The site on large ribosomal subunit protein uL18, here from an unclassified bacterium, poses a mixed chemical problem. Aromatic and aliphatic side chains lie across its strands, bordered by polar and positively charged residues. A binder must cover the greasy surface while giving nearby polar groups suitable partners.

Target sequence: MAYKKRSNSSTAQRQLRHKRRRNSGTAERPRLTVFFSNKHVFAQVIDDLKGATLCACGTLSKDLKELAQGKAQSEAAAIVGKAIGERAKAAGVEKVYFDRSGYKYGKRLKALADAARKSGLDF

Starting nanobody: EVQLVESGGGLVQAGGSLRLSCVASGIIFSLAVLAWYRQPPGNERDWVATIFEEGTDYADSVKGRFTVSRDNAKNTLYLQMNSLEPEDTATYYCWDYQNRIWGQGTLVTVSS

In silico complex, binder last:
């Protein structure tokens, strides 16, 4: 039963673009991806070819939760950026591809990216 | 392909308990950021709880009554709901932040 469904909906187009970006990480240059909830910031470093997450952290991580408590989301993003940079370096990762995950590049993404670069990640 | 399947919903009297399950496939479960949301009849989905590694956070309305947990060996996310109230009546959904995927939901009805 072959049903071809073509949609001009912006939702379908966004999903296709997001999936393409998500699949670009390699062992030599894993993908640094970020996502935000109402209260929390998260980051992951992913080797898309192996289907492996090499490291991850966020404002719910045991070592970051108290430090991020009460902070504006841009400050929490910087804390997460520093931590993911440190964890990535410990895992032997030096270069990443930064995946904004469909978010606008604003204060919180800049704060995360700047802190990750300051921790030594090249992107 | 990523899939999330919720179960464990049903009819329960106020003051009772239920445990919801969400079985995930196609993800690296131990590093996933997962959440429970609920949609009361005629309303929008509301955040209930989030879990990442050992860290959890809850909506104020469920703090102390609900506990989110997970079993990495079974790729299963749980929501233990105690001291249920009629206002907890909703369809409960699990959510995967990385893949932006919902489950189909499981209905919880709390009668007075």
């Amino acid at each position: 039963m072959a049903y071809k469904k073509r949609s001009n909906s912006s939702t379908a187009q966004r999903q296709l673009r997001h999936k393409r970006r998500r699949n670009s990480g390699t062992a030599e240059r894993p993908r640094l991806t970020v996502f935000f909830s109402n209260k929390h910031v998260f980051a992951q470093v992913i080797d898309d070819l192996k289907g492996a997450t090499l490291c991850a952290c966020g404002t719910l991580s045991k070592d970051l939760k108290e430090l991020a408590q009460g902070k504006a989301q841009s400050e929490a993003a910087a804390i997460v950026g520093k931590a993911i940079g440190e964890r990535a370096k410990a895992a032997g990762v030096e270069k990443v591809y930064f995946d904004r995950s469909g978010y606008k590049y604003g204060k919180r993404l800049k704060a995360l990216a700047d802190a990750a670069r300051k921790s030594g990640l090249d992107f | 392909e990523v899939q999330l399947v919720e179960s464990g919903g049903g009819l329960v009297q106020a003051g009772g308990s239920l445990r919801l399950s969400c079985v995930a496939s196609g993800i690296i479960f131990s590093l996933a950021v997962l959440a429970w949301y609920r949609q009361p009849p005629g309303n929008e989905r509301d955040w209930v709880a989030t879990i990442f590694e050992e860290g959890t956070d809850y909506a104020d309305s469920v703090k102390g009554r609900f506990t989110v947990s997970r079993d990495n060996a079974k790729n299963t996310l749980y929501l233990q709901m105690n001291s249920l109230e009629p206002e907890d009546t909703a369809t409960y959904y699990c959510w995967d932040y990385q893949n932006r995927i919902w489950g189909q939901g499981t209905l919880v009805t709390v009668s007075s």

Residues are numbered sequentially along each chain, not by an antibody scheme, and every substitution is in the binder. All structures and outcomes come from comparing computed models, not from measurement.

## Trial 1: G55S

G55, in CDR2, only grazes target L60. Is the G55S variant predicted to hold onto the target as well as the starting design?

Result: Yes, about as well. Serine rests against L60 and hydrogen-bonds to its backbone, and binder F52 reaches target S61, yet these contacts bring no clear benefit. The starting design remains the current lead.

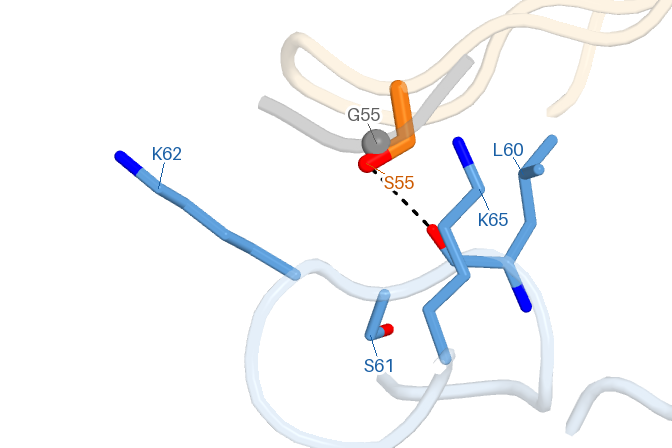
G55S near target L60 and S61, with the old side chain gray, the new one orange and target residues blue. In every panel, a dashed line is a polar contact in that particular model; a bond that most other predictions lack is treated as absent in the text.

## Trial 2: E53R, G55Q, R100K

In CDR2, E53 brushes target A56, S61 and R87, and G55 grazes L60. In CDR3, R100 lies against target H18 and hydrogen-bonds to the S101 backbone. If the current lead acquires E53R, G55Q and R100K, which way would predicted binding move?

Result: Sharply downward, with no reliable pose. Arginine at 53 might repel target R87, but the three effects cannot be separated. None is kept.

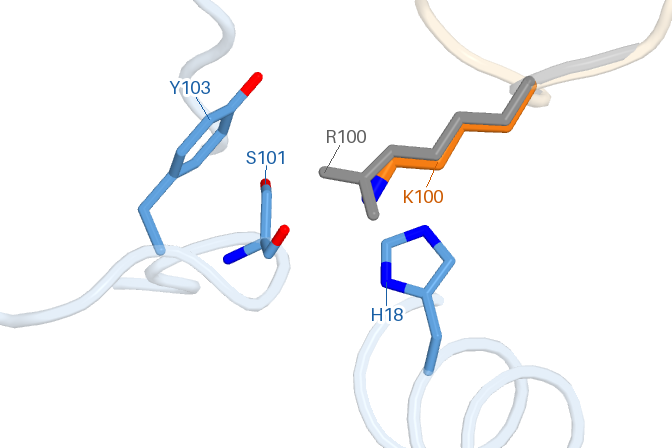
R100K, laid onto the earlier pose, near target H18, S101 and Y103.

## Trial 3: G55V, N99Q, R100T

Binder G55 and R100 sit as before, while N99 hydrogen-bonds to target R22. Predict the effect of G55V, N99Q and R100T on complex formation.

Result: Complex formation is predicted to be disfavoured, and the set is dropped. Disturbed CDR3 hydrogen bonds are a possible cause, but there is no trustworthy pose to check.

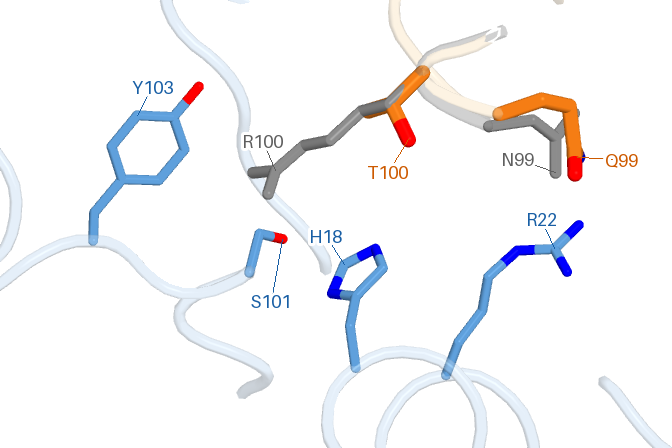
R100T and N99Q, laid onto the earlier pose, near target H18, R22 and S101.

## Trial 4: S30R, A32S, V33P

In CDR1, S30 and A32 make no lasting target contact, while V33 leans on target F42. Is the S30R, A32S, V33P variant predicted to bind worse than the current lead?

Result: No, better, and it becomes the current lead. R30 has no stable partner, S32 skims target Q44, and both P33 and binder Y97 meet F42. The group may shape the loop favourably, but no single member can be credited.

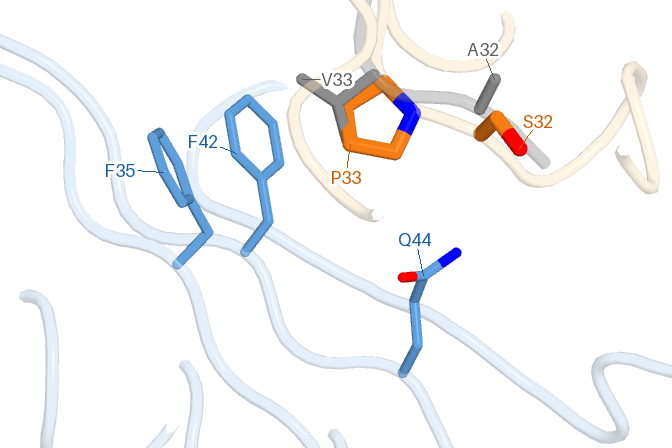
V33P and A32S beside target F35, F42 and Q44.

## Trial 5: F52W

F52, in CDR2, nestles among target F42, A56, C57, L60 and S61. Is the F52W variant expected to hold on as well as the current lead?

Result: No, far less well, so F52 stays. Tryptophan reaches target Q44 and G58 but leaves L60 and S61. The pose shifts, separating binder T50 from L60 and breaking the backbone hydrogen bond from binder T56 to target K65. The larger ring probably does not fit.

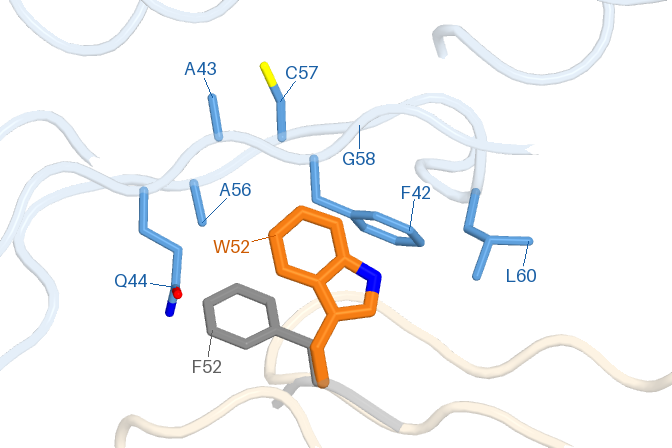
F52W, with the old binder laid onto the new pose, among target F42, Q44, A56, C57 and L60.

## Trial 6: P33F, F52M, G55L

Binder P33 and F52 share target F42, and G55 lies at the edge of target L60. With P33F, F52M and G55L, which way would predicted binding move?

Result: Steeply downward, and all are discarded. No dependable pose emerges. Crowding at 33 or 55, or losing the ring at 52, could be responsible.

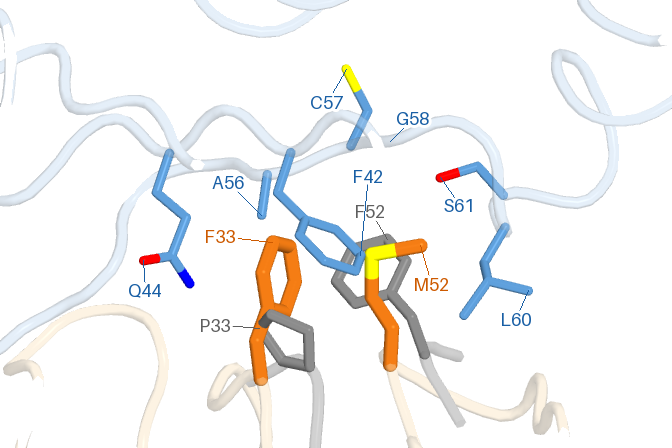
F52M and P33F near target F42, A56, C57 and L60.

## Trial 7: F52I

Binder F52 spans the patch from target F42 to S61. Predict the effect of F52I on complex formation.

Result: It is predicted to be disfavoured, so F52 stays. Isoleucine retains only target F42 and L60, although binder D57 now also touches L60. A shorter, branched side chain seems unable to cover what the flat ring covers.

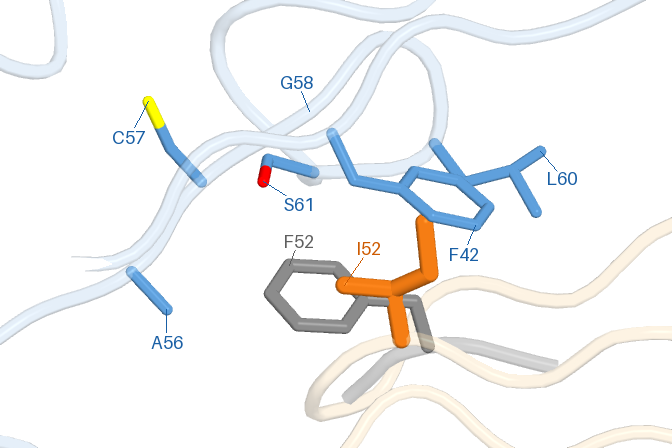
F52I among target F42, A56, C57, L60 and S61.

## Trial 8: Y97F

Y97, in CDR3, rests on target F35 and F42. Is the Y97F variant predicted to bind worse than the current lead?

Result: No, better, and Y97F is carried forward. Phenylalanine keeps both aromatic partners and also touches target S37. Removing the hydroxyl plausibly spares the cost of burying a polar group against a greasy surface.

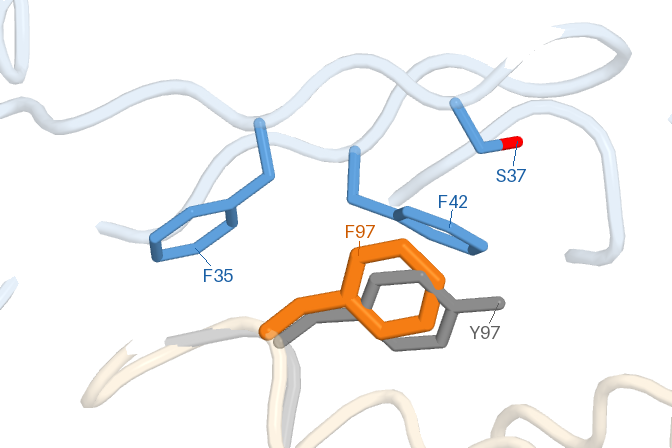
Y97F beside target F35, S37 and F42.

## Trial 9: I28V, L31V, F97L

In CDR1, I28 covers target G51 and A52, while L31 contacts T53 and A56 and hydrogen-bonds through its backbone to Q44. Binder F97 meets target F35, S37 and F42. Is the I28V, L31V, F97L variant predicted to hold on as well as before?

Result: No, far less well, and it is set aside. The pose is unresolved, but shrinking three hydrophobic side chains together may leave the interface underfilled.

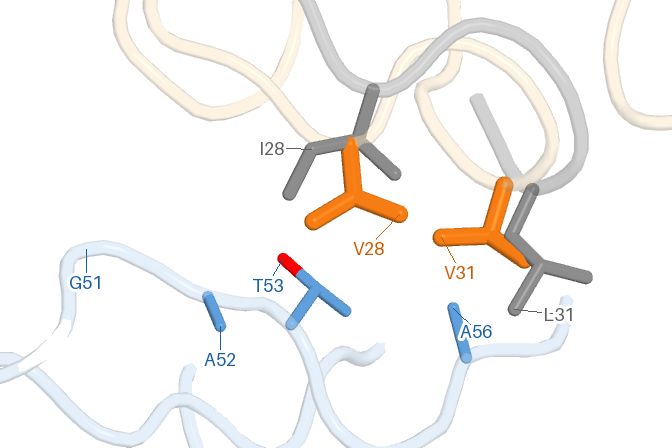
L31V and I28V near target G51, A52, T53 and A56.

## Trial 10: D57M

D57, in CDR2, forms a salt bridge with target K39 and hydrogen-bonds to H40, against which it also rests. Which way would D57M move predicted binding?

Result: Far downward, with no convincing pose, so D57 stays. Methionine cannot replace the carboxylate's charge or hydrogen bonding, which probably anchor this edge.

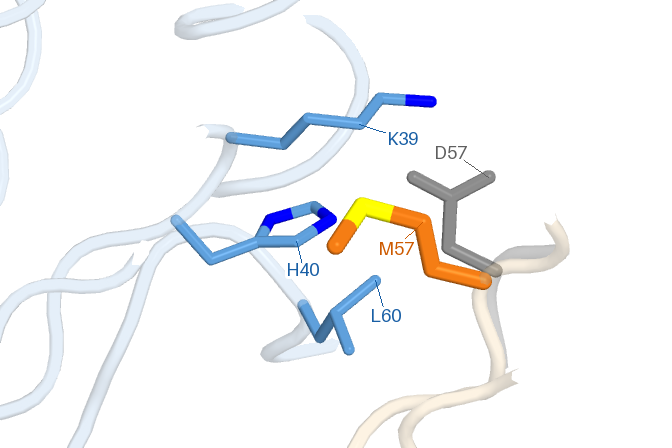
D57M, laid onto the earlier pose, near target K39, H40 and L60.

## Trial 11: I51L

I51, in CDR2, has no persistent target contact. Predict the effect of I51L on complex formation.

Result: It is predicted to be strongly disfavoured, and I51 stays. Leucine makes no steady contact either, but the pose moves. The L31 hydrogen bond to target Q44 disappears, as do the contacts of F97 with target S37 and Q98 with target F35. Binder P33 and Q98 gain target Q44 and I46, respectively, while binder K63 approaches the like-charged target K39. I51 may support the loop from within.

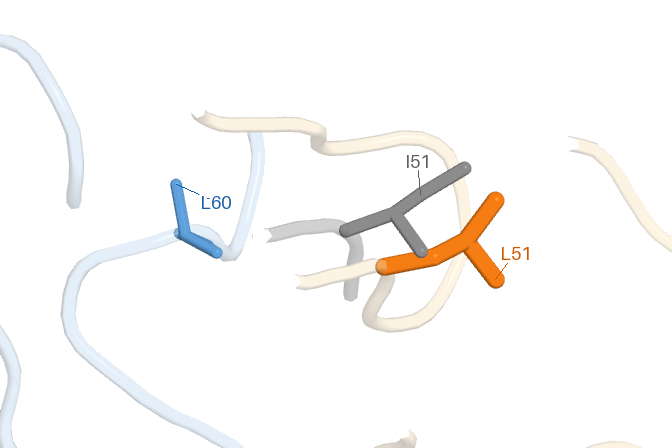
I51L near target L60.

## Trial 12: R100K

In the current lead, R100 hydrogen-bonds to the target S101 backbone and lies against S101 and Y103. Is the R100K variant predicted to bind worse?

Result: No, it is about equivalent, and R100 stays. Lysine keeps the hydrogen bond without the packing, suggesting that this packing matters little. It also hints that trial 2's loss arose in CDR2.

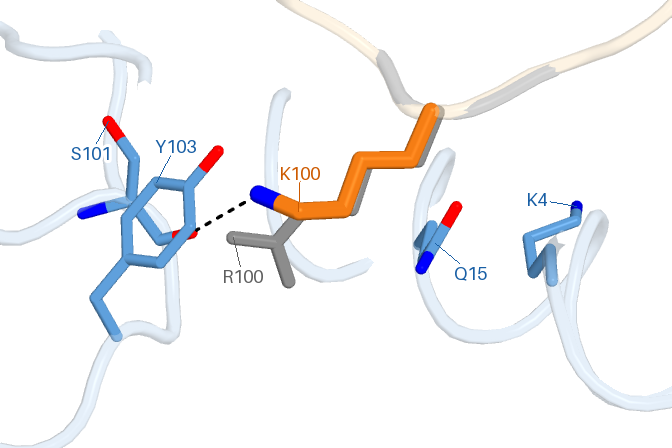
R100K, with the old binder laid onto the new pose, near target S101 and Y103.

## Trial 13: F52L

Binder F52 now contacts target F42, A56, C57 and L60. Is the F52L variant expected to hold on as well as before?

Result: No, far less well, and F52 stays. Leucine loses only A56, which hardly explains so large a drop. Taken with the other replacements, this suggests that the patch prefers phenylalanine's particular size and flat shape.

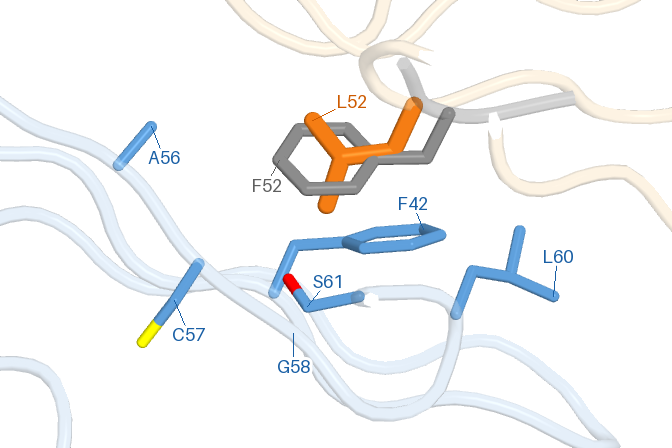
F52L among target F42, A56, C57 and L60.

## Trial 14: I28T

Binder I28 lies over target G51 and A52. Which way would I28T move predicted binding?

Result: Probably nowhere, and I28 stays. Threonine instead touches target T53 and hydrogen-bonds to its backbone. Binder Q98 gains target Q44 and I46, while F97 loses target S37. The gains and losses apparently balance.

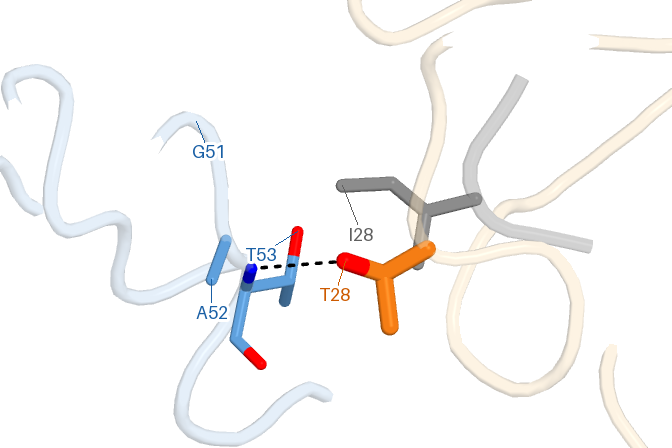
I28T beside target G51, A52 and T53.

## Trial 15: I28T, S32A, P33V

Binder I28 covers target G51 and A52, S32 skims Q44, and P33 leans on F42. Predict the effect of I28T with the reversions S32A and P33V.

Result: Complex formation is predicted to be essentially unaffected, and the current lead stands. T28 again bonds to the target T53 backbone, while A32 and V33 keep their predecessors' contacts. Q98 gains target I46 and F97 loses target S37. S32 and P33 appear dispensable here, which points to R30 in trial 4, though S30R is never tested alone.

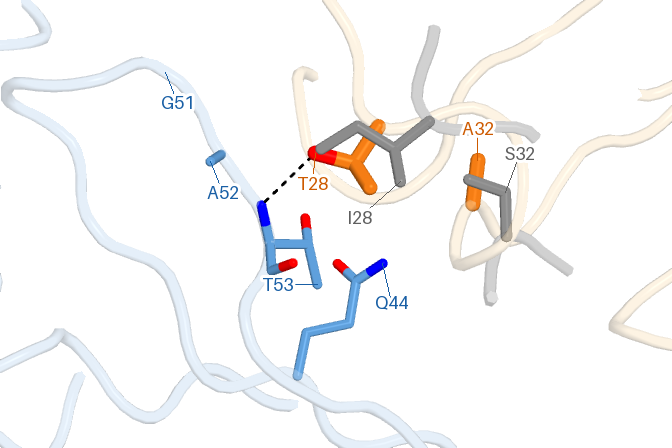
I28T and S32A near target Q44, G51, A52 and T53.

## Trial 16: E53Q

Binder E53 lightly touches target S61 and R87. Is the E53Q variant predicted to bind worse than the current lead?

Result: Yes, worse, so E53 stays. Glutamine brushes target A56 and S61 but not R87, while binder Q98 gains target I46. Since the shape changes little, the negative charge probably helps near R87, consistent with trial 2.

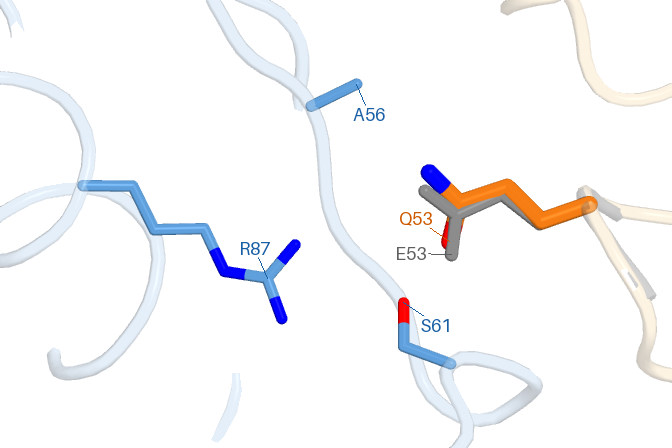
E53Q near target A56, S61 and R87.

## Trial 17: I101R

Binder I101, in CDR3, makes no sustained target contact. Is the I101R variant predicted to hold on as well as before?

Result: Yes, and even better, so it is adopted. Arginine has no steady partner either, so its contacts do not explain the gain. An indirect effect on the loop is possible.

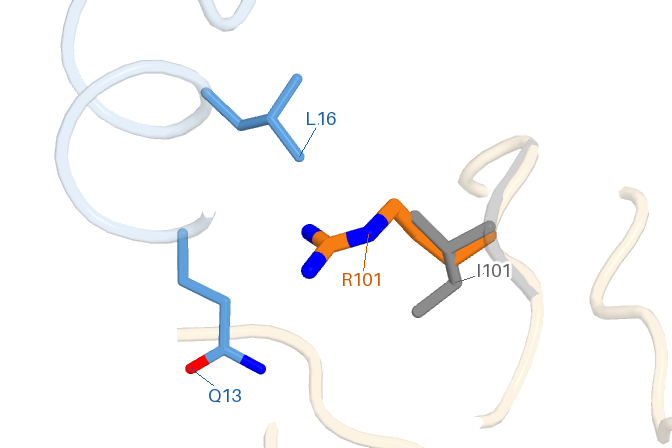
I101R, with the old binder laid onto the new pose, near target Q13 and L16.

## What this target wants

The best design carries S30R, A32S, V33P, Y97F and I101R. It is predicted to bind far better than the start, with moderate confidence in the modelled interface.

Final sequence: EVQLVESGGGLVQAGGSLRLSCVASGIIFRLSPLAWYRQPPGNERDWVATIFEEGTDYADSVKGRFTVSRDNAKNTLYLQMNSLEPEDTATYYCWDFQNRRWGQGTLVTVSS

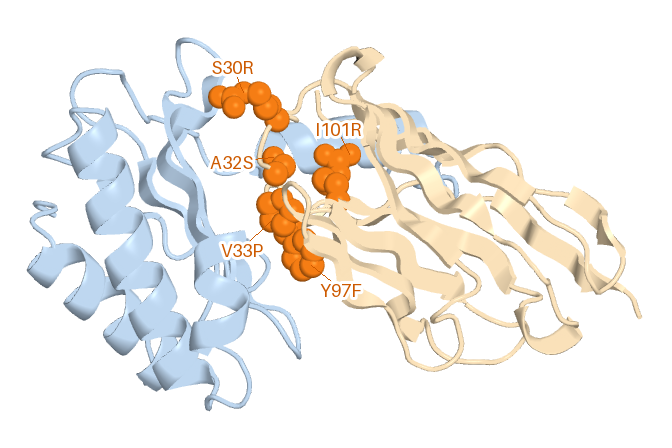
The final complex, with the target pale blue, the binder pale orange and side chains that differ from the start as orange spheres.

The predictions favour a hydrophobic centre built on two binder phenylalanines: F52 against target F42, A56, C57 and L60, and F97 against target F35 and S37. Binder L31, P33 and T50 extend this surface. At the rim they favour acidic side chains, with D57 pairing with target K39 and H40, and E53 hydrogen-bonding to target S61.

In the final model, binder R30 bonds to the target T53 backbone, L31, S32 and Q98 bond to target Q44, and R100 bonds to the target S101 backbone. Arginine is also preferred at binder 101, for unclear reasons. Threonine at 28, serine at 55 and lysine at 100 are tolerated.

The predictions argue against larger or aliphatic replacements for F52, neutralising E53 or D57, shrinking the side chains at 28, 31 and 97 together, and swapping I51 for leucine, even though I51 has no steady contact with the target.